The target was GEK1, a D-aminoacyl-tRNA deacylase from Arabidopsis thaliana. Its site consisted mostly of loops and helices, and the binder was a 122-residue nanobody.

Target sequence: MVTLIVATTADPASINPAAALLAMPGWTAGPILPPDIKSFSNKQTRVIQHDRSIVKEDDLDLRWEEATGEVVDEVIFLSRHTAVSNRPALTVHPIGVLHLKDGESPPQGGKPGWAALPSTRIGPWFRLLKKMAEAHGLVPEFEITLEATHHGPITNKPTMFLEIGSTEEYWKRQDAAQVMALLMWEGLGLGGSEEVGKWKSETGKRKVLLGIGGGHYAPRHMDIALKDDIWVGHLLSGYSLPMEDPTQTKTTPGENYIGGNWRQSIKAAFEATKASFPGGEILAHLDHKSFKGWQKKAITEFLAEESINVGKPNDFT

Starting nanobody: EVQLVESGGGLVQPGGSLTLSCAASGFTFSDYALAWYRQAPGKKRELVAGISSGGSTVYMDSVKGRFTISRDNAKNSVYLQMNSLRAEDTAVYYCAATEYVDYGSETYYDYWGQGTLVTVSS

Modelled complex:
């Protein structure tokens, strides 16, 4: 089973980290994935380079298996990041399109109401990236952060994005690209060290963070993710939790119902997280300060109804 | 704690004017894009006007030339000046904020105010 790393030549924040990784020892040319996607191999790692939108090339894991006979274990995407503030950042995040309903067309790939299986490496690699960025003098210039779950492409195996942001100047930064390559080199154990962030069935009951609420950069959840031995699943920001204000709809279609897609979003993210972490103890952490009282009450009641355990920061040990 | 608090709504005659204000706290205001949305009873929430962190603006077609969005980073506030008001402008108006710009044109808003009612009636 192999790890598939995906880069696109259309994006310097994608191709530059891939090139830096491929400059390290042990790479050989691999097969051409139809229609014309180059590949490279090193141990159990495969790098592919396409030339399209990184968020719209679907099912690359299944396409790899069809072309090569090798089963993909996980997918790692290399991409640029954009931000309203244009601040430099190195980011890690799971993917999904939880805010859209069936029939809506997601402009950044994926499919409505879907959460990909989150990579088990998100938490451990976020912490490793922070250490590496600090050691290589990128902090405080670059903010090292998680992002909430968003966009495509469609995948069928555990997935994460690694990104460099947030402007063309920073997308092109070679020192940032080198740190991302070092993260992948060390994290995948390509230099001979033990790999980082693989979930093992004999690990025992470990705490897995499911983030509920807050802004795109998950500020309340990041304090938890920085703790040793904490695993990270999906992180649902406010935009993934559409909730209709009951004072505006006059139609109360059921006593306690708060309309909007928020229930389906939470359930999809929870089930995907559960599937990635067999035997793990999933704890939903609410960013309480980002919710109005009616929202918090509705979410808390739904979590209890679905038997999804809630964790305070101190419960993550 | 993140808060967006709208004010300035009320009853106004057609052709009249109102200024809506939204006071923000709990985040670095200058790093955010702000928007005004509105929702009439029984209708979907719709974008009225948006303003980027750099001050660039966008307006829905039906309000162009009548409404003006502005921001004051020193006061952590965003405003909507509404002139030449019409009956179809009657709605609850919401302030929204985001720090994320997705690849493409779609904007995702994480924080929303509670709303202020604007009623345009003779």
């Amino acid at each position: 089973m192999v790890t598939l790393i995906v880069a696109t030549t259309a994006d310097p924040a994608s191709i530059n980290p891939a090139a830096a990784l491929l400059a390290m020892p042990g790479w050989t040319a691999g097969p051409i994935l139809p229609p014309d996607i180059k590949s490279f191999s090193n141990k159990q790692t495969r790098v592919i380079q396409h030339d399209r939108s990184i968020v719209k090339e679907d099912d690359l894991d299944l396409r790899w298996e069809e072309a090569t006979g090798e089963v993909v274990d996980e997918v790692i995407f290399l991409s640029r990041h954009t931000a309203v503030s244009n601040r430099p950042a190195l980011t890690v995040h799971p993917i999904g399109v939880l805010h859209l309903k069936d029939g809506e067309s997601p402009p950044q790939g994926g499919k409505p109401g879907w959460a990909a299986l989150p990579s088990t490496r998100i938490g451990p690699w976020f912490r490793l990236l922070k250490k590496m960025a600090e050691a290589h003098g990128l902090v405080p210039e670059f903010e090292i952060t998680l992002e909430a779950t968003h966009h495509g492409p469609i995948t069928n195996k555990p997935t994460m994005f690694l990104e460099i942001g947030s402007t063309e100047e920073y997308w092109k930064r070679q020192d940032a690209a080198q740190v991302m390559a070092l993260l992948m080199w060390e994290g995948l154990g390509l230099g001979g060290s033990e790999e980082v962030g693989k979930w093992k069935s004999e690990t025992g009951k470990r705490k897995v963070l499911l983030g509920i609420g807050g802004g795109h950069y998950a500020p309340r959840h990041m304090d938890i993710a920085l703790k040793d031995d904490i695993w990270v699943g999906h992180l649902l920001s406010g935009y993934s939790l559409p909730m209709e204000d009951p004072t505006q709809t006059k139609t109360t279609p059921g006593e306690n119902y708060i309309g909007g897609n928020w229930r389906q979003s939470i359930k999809a993210a929870f089930e995907a997280t559960k599937a990635s972490f067999p035997g793990g103890e999933i704890l939903a952490h609410l960013d309480h300060k980002s919710f109005k009282g009616w929202q918090k009450k509705a979410i808390t009641e739904f979590l209890a109804e679905e038997s999804i355990n809630v964790g305070k920061p101190n419960d993550f040990t | 704690e993140v808060q967006l608090v709208e004010s300035g709504g009320g009853l106004v005659q057609p052709g009249g004017s109102l200024t809506l204000s939204c006071a923000a706290s709990g985040f670095t205001f200058s790093d955010y894009a702000l928007a005004w949305y509105r929702q009439a009873p029984g209708k979907k929430r719709e974008l009225v006007a948006g303003i980027s962190s750099g001050g660039s603006t966008v307006y829905m077609d039906s309000v162009k030339g009548r409404f003006t969005i502005s921001r004051d980073n020193a006061k952590n506030s965003v405003y909507l000046q509404m002139n030449s008001l019409r009956a179809e402008d009657t709605a609850v108006y919401y302030c929204a904020a985001t720090e994320y710009v997705d690849y493409g044109s779609e904007t995702y808003y994480d924080y929303w105010g509670q709303g202020t009612l604007v009623t345009v009636s003779s």

All structures and outcomes came from comparing computed models, and none was measured. Residues are numbered sequentially along each chain, not by an antibody scheme.

At the start, the nanobody's third binding loop, CDR3, supplied most of the interface. Its E99 and V101 lay along target residues T82 to V84, Y100 reached target H150 and H216, and D110 and Y111 sat against target G215.

## Mutant 1

With D changed to K at position 110, the binder's predicted hold on the target loosened greatly. In CDR3, D110 had hydrogen-bonded to target S237 and to the backbone of H216, G238 and Y239. A carboxylate can accept hydrogen bonds from several directions, whereas the longer, positive lysine is a donor, which probably explains the loss. The mutant could not be placed reliably on the target, and D110 was retained.

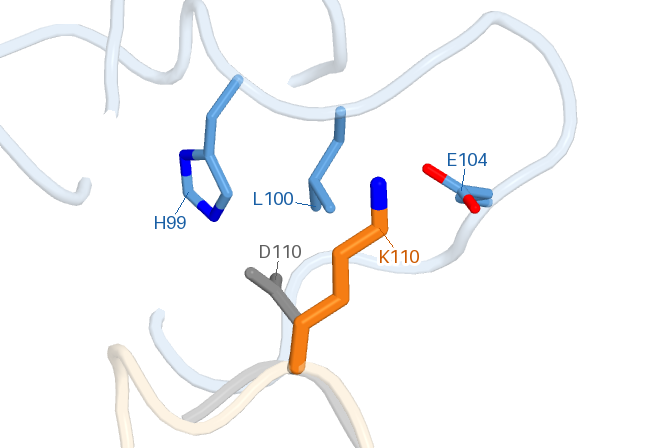
D to K at position 110, with the old binder overlaid on the new pose, showing the old side chain in gray, the new in orange and target H99, L100 and E104 in blue. Here and below, any dashes link polar atoms that lie close in one sampled model; the description keeps to bonds found in a majority of the models.

## Mutant 2

V to M at position 101 and Y to T at position 111 were computed against the best design so far, and the outcome was strongly negative for binding. Binder V101 had rested on target A83 and V84, while Y111 had covered target G214, G215 and S290. Glycines leave backbone exposed for a broad ring to lie on, a role threonine would fill poorly, and methionine may have been too long for its place. The new pose was too uncertain to separate these possibilities, and neither substitution was kept.

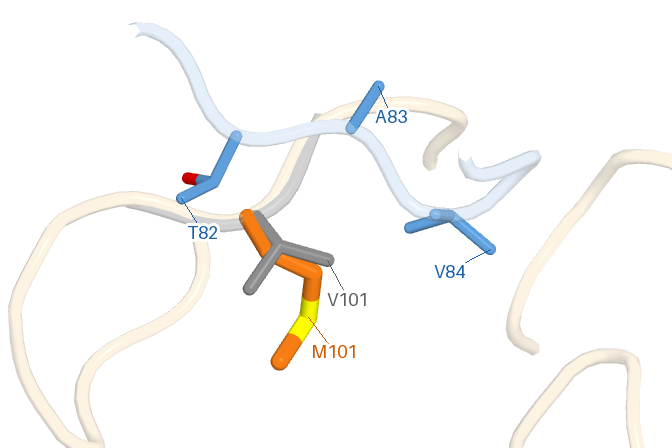
V to M at position 101, beside target T82, A83 and V84.

## Mutant 3

V to T at position 101, G to S at 104 and S to G at 105, when placed in the best design so far, shifted predicted binding favorably. Binder T101 kept the backbone hydrogen bond to target T82, S104 grazed target P107 and Q108, and G105 made no lasting contact. In the framework, Y94 gained a hydrogen bond to target D245. Moving the flexible glycine by one position may have let CDR3 settle differently, but no substitution was isolated. All three were carried forward.

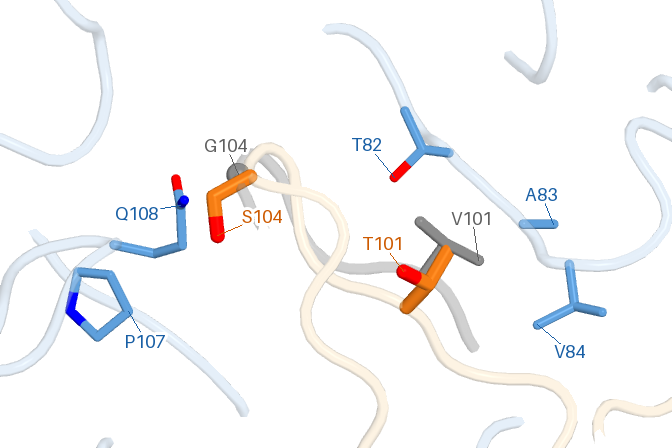
V to T at position 101 and G to S at 104, with target T82 to V84, P107 and Q108.

## Mutant 4

Once E was changed to W at position 106, the modelled hold probably loosened. Binder E106 had no stable partner, whereas the tryptophan lay against target P107. Aromatic rings often pair well with proline, but contacts with target R87 and Q248 disappeared elsewhere, perhaps offsetting the gain. The substitution was dropped.

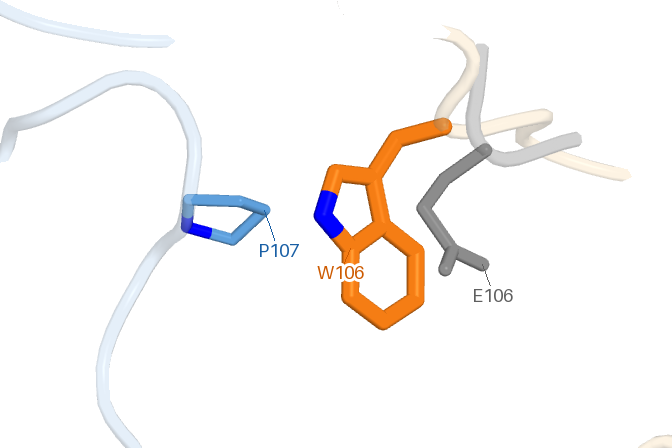
E to W at position 106, beside target P107.

## Mutant 5

For T to V at position 98, Y to E at 103 and E to Y at 106, the computed outcome was probably negative for binding. Binder position 98 still only brushed target V84. Y103 had hydrogen-bonded to target S79 and the R80 backbone, whereas E103 formed a salt bridge with R80. Binder Y106 reached target H99 and L100, but D31 and A33 in CDR1 lost packing against target R87 and V84. This mixed exchange pointed to no single cause, and the mutant was set aside.

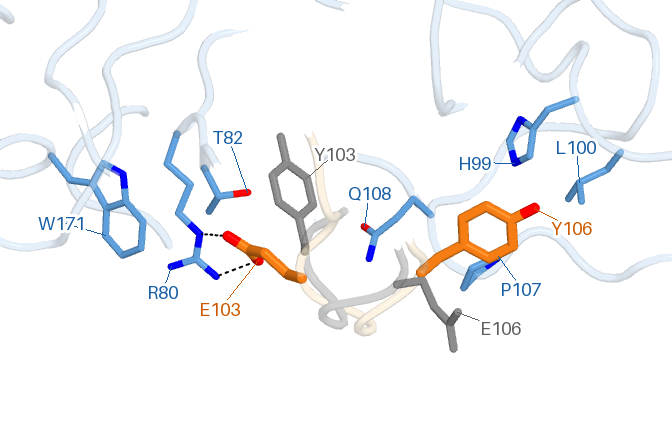
Y to E at position 103 and E to Y at 106, with target residues including R80, T82, H99 and L100.

## Mutant 6

T to V at position 101 and Y to E at 103, introduced into the best design so far, improved predicted binding. The restored valine made the same contacts as threonine, with target T82 and V84. Binder E103 exchanged the tyrosine's hydrogen bonds for a salt bridge with target R80 and stayed against Q108. Charge pairing was a plausible contributor, although it had not sufficed in mutant 5 and was not separated here from the valine. Both substitutions were carried forward.

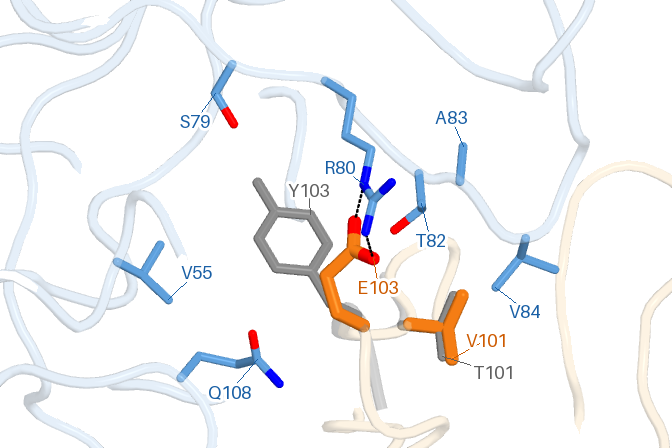
Y to E at position 103 and T to V at 101, with target residues including R80, T82, V84 and Q108.

## Mutant 7

With D to S at position 102, E to D at 103 and S to Y at 104, the predicted grip probably weakened. Binder S102 remained against target Q108, D103 kept the salt bridge to target R80, and Y104 hydrogen-bonded to target K56 while contacting P107 and Q108. These contacts did not explain the result. The best design so far was unchanged.

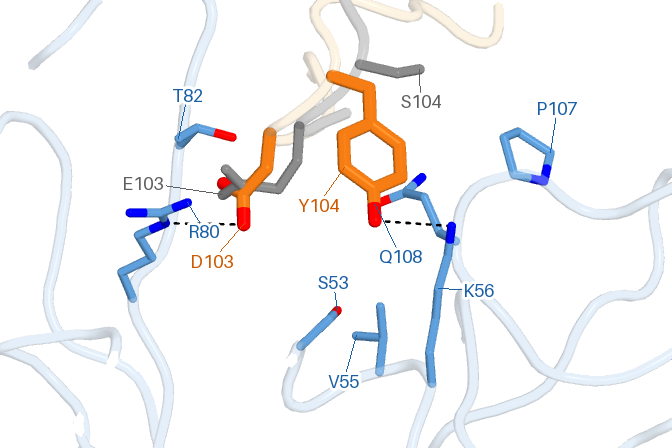
S to Y at position 104 and E to D at 103, with target residues including K56, R80, P107 and Q108.

## Mutant 8

V to T at position 101 with E to W at 103 gave a computed outcome that was roughly flat for binding. Binder T101 preserved the backbone bond to target T82. W103 gave up the salt bridge but spread across target V55, R80, T82 and Q108, so broader packing may have compensated for the lost charge pair. Neither substitution was adopted.

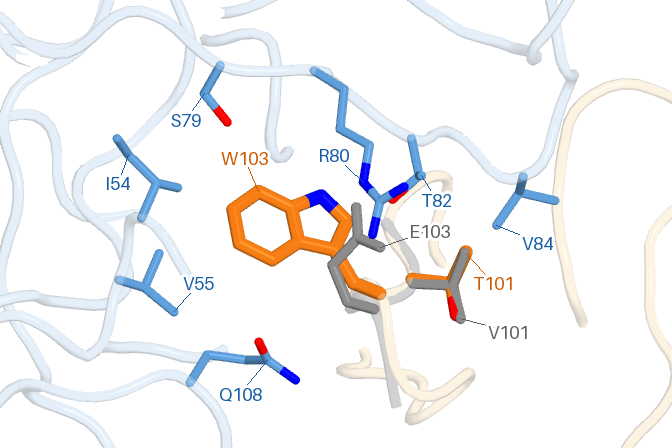
E to W at position 103 and V to T at 101, with target residues including V55, R80, T82 and Q108.

## Mutant 9

E to Y at position 106 and Y to F at 109, when placed in the best design so far, left predicted binding about where it was. Binder Y106 gained contact with target P107. F109 skimmed target G238 and Y239 as the tyrosine had, suggesting that the hydroxyl mattered little there. The pair was not retained.

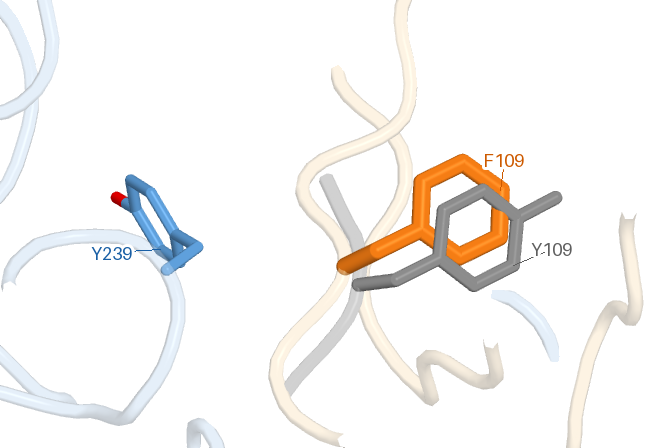
Y to F at position 109, near target Y239.

## Mutant 10

With G to E at position 26 and E to Y at 106 both present, the modelled hold tightened slightly. In CDR1, E26 came just within reach of target K289, where glycine had made no regular contact. Binder position 106 had no consistent partner before or after, though nearby S104 gained a hydrogen bond to target Q108. Weak charge attraction or a small loop adjustment could have contributed. Both substitutions were carried forward.

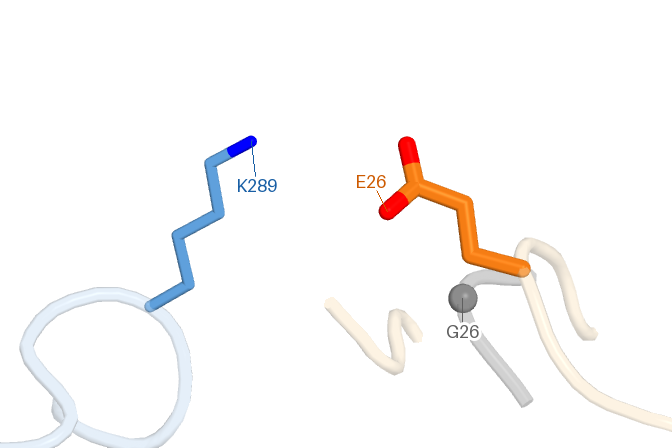
G to E at position 26, near target K289.

## Mutant 11

E to G at position 26, T to Y at 28 and V to I at 101 were computed against the best design so far, with an essentially neutral outcome for binding. Binder G26 lost the glancing contact with target K289, and position 28 stayed off the interface. I101 kept the backbone bond to target T82 and the packing on V84, consistent with isoleucine sharing valine's β-branched shape. The mutant was not kept.

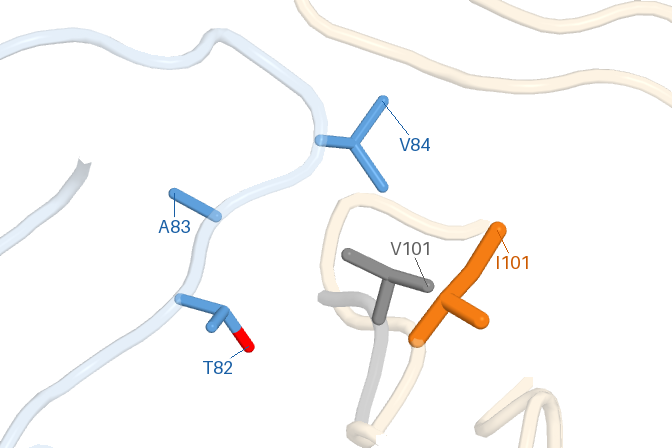
V to I at position 101, beside target T82, A83 and V84.

## Mutant 12

E to G at position 26 and A to T at 97, made in the best design so far, left expected binding much the same. Neither new residue engaged the target steadily, and the framework picked up contacts with target Q248 and K250. The light touch on target K289 thus appeared dispensable in this combination. Neither substitution was carried forward.

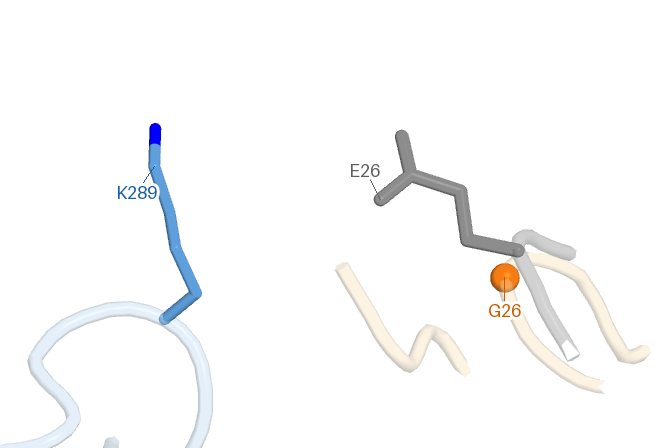
E to G at position 26, near target K289.

## Mutant 13

With E to G at position 26, V to I at 101 and T to I at 107, the predicted hold stayed about the same. Binder I101 again met target T82 and V84, while G26 and I107 found no regular partner. The added hydrophobic surface at 107 presumably had nothing on the target to bury against. The best design so far stood.

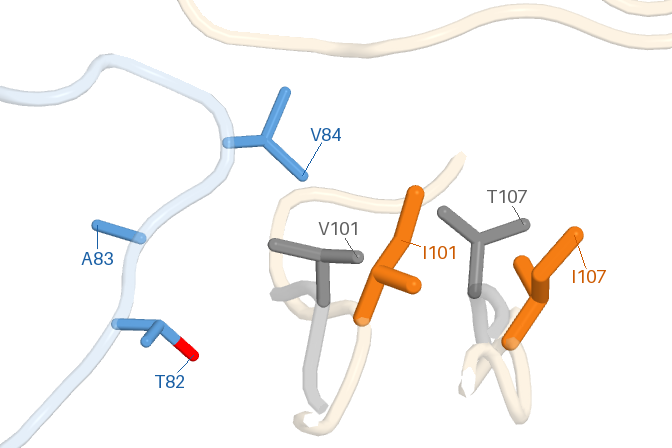
V to I at position 101 and T to I at 107, with target T82, A83 and V84.

## Mutant 14

For E to G at position 26, T to D at 28 and V to I at 101, the computed effect on binding was about flat. Binder I101 behaved as before, and neither G26 nor D28 held a target contact. Aspartate at 28 fared like the tyrosine of mutant 11, as expected for a position outside the interface. The mutant was not adopted.

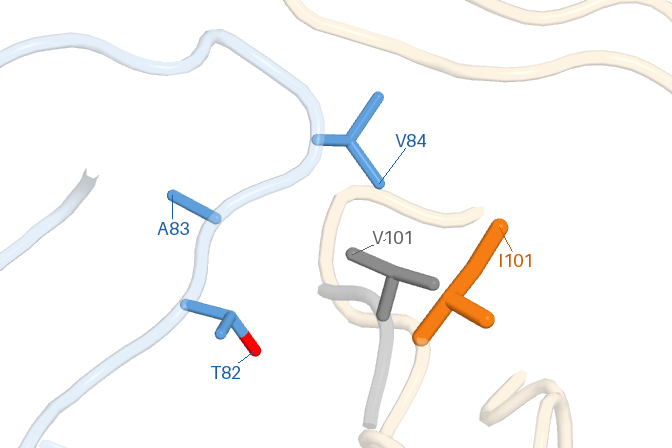
V to I at position 101, shown with target T82, A83 and V84.

## The final design and what the predictions favored

The best design overall was mutant 10: EVQLVESGGGLVQPGGSLTLSCAASEFTFSDYALAWYRQAPGKKRELVAGISSGGSTVYMDSVKGRFTISRDNAKNSVYLQMNSLRAEDTAVYYCAATEYVDESGYTYYDYWGQGTLVTVSS

It carried G to E at position 26, Y to E at 103, G to S at 104, S to G at 105 and E to Y at 106. Its predicted binding was far better than that of the start, and its interface was modelled with moderate confidence.

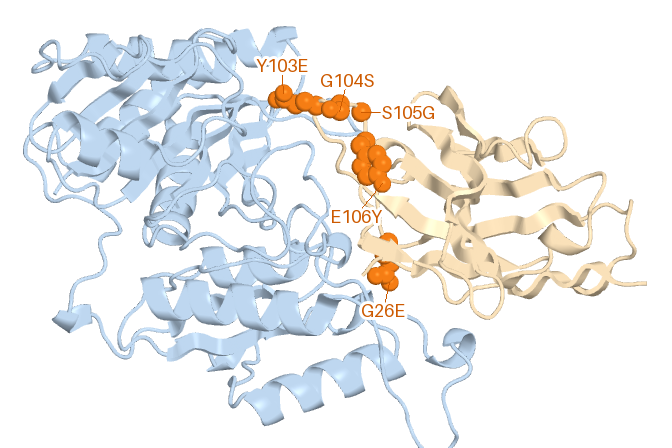
The final complex, with the target in pale blue, the binder in pale orange and the side chains that differ from the start as orange spheres.

The predictions favored an interface carried by CDR3, with a short acid at binder position 110 hydrogen-bonding around target S237 and an aromatic ring at 111 over target G214 and G215. Binder E99, Y100 and Y108 also made contacts but were never varied. Position 101 accommodated the β-branched V, T or I against target V84. At 103, glutamate paired with target R80, although a mutant with broadly packing tryptophan did about as well. Small residues at 104 and 105 accompanied improvement, while changes at 28, 97, 107 and 109 appeared to matter little.

The clearest things to avoid were lysine at 110 and the combination of methionine at 101 with threonine at 111. Less certainly, the predictions disfavored tryptophan at 106 and the combination that put tyrosine at 104, both of which added contacts without improving modelled binding.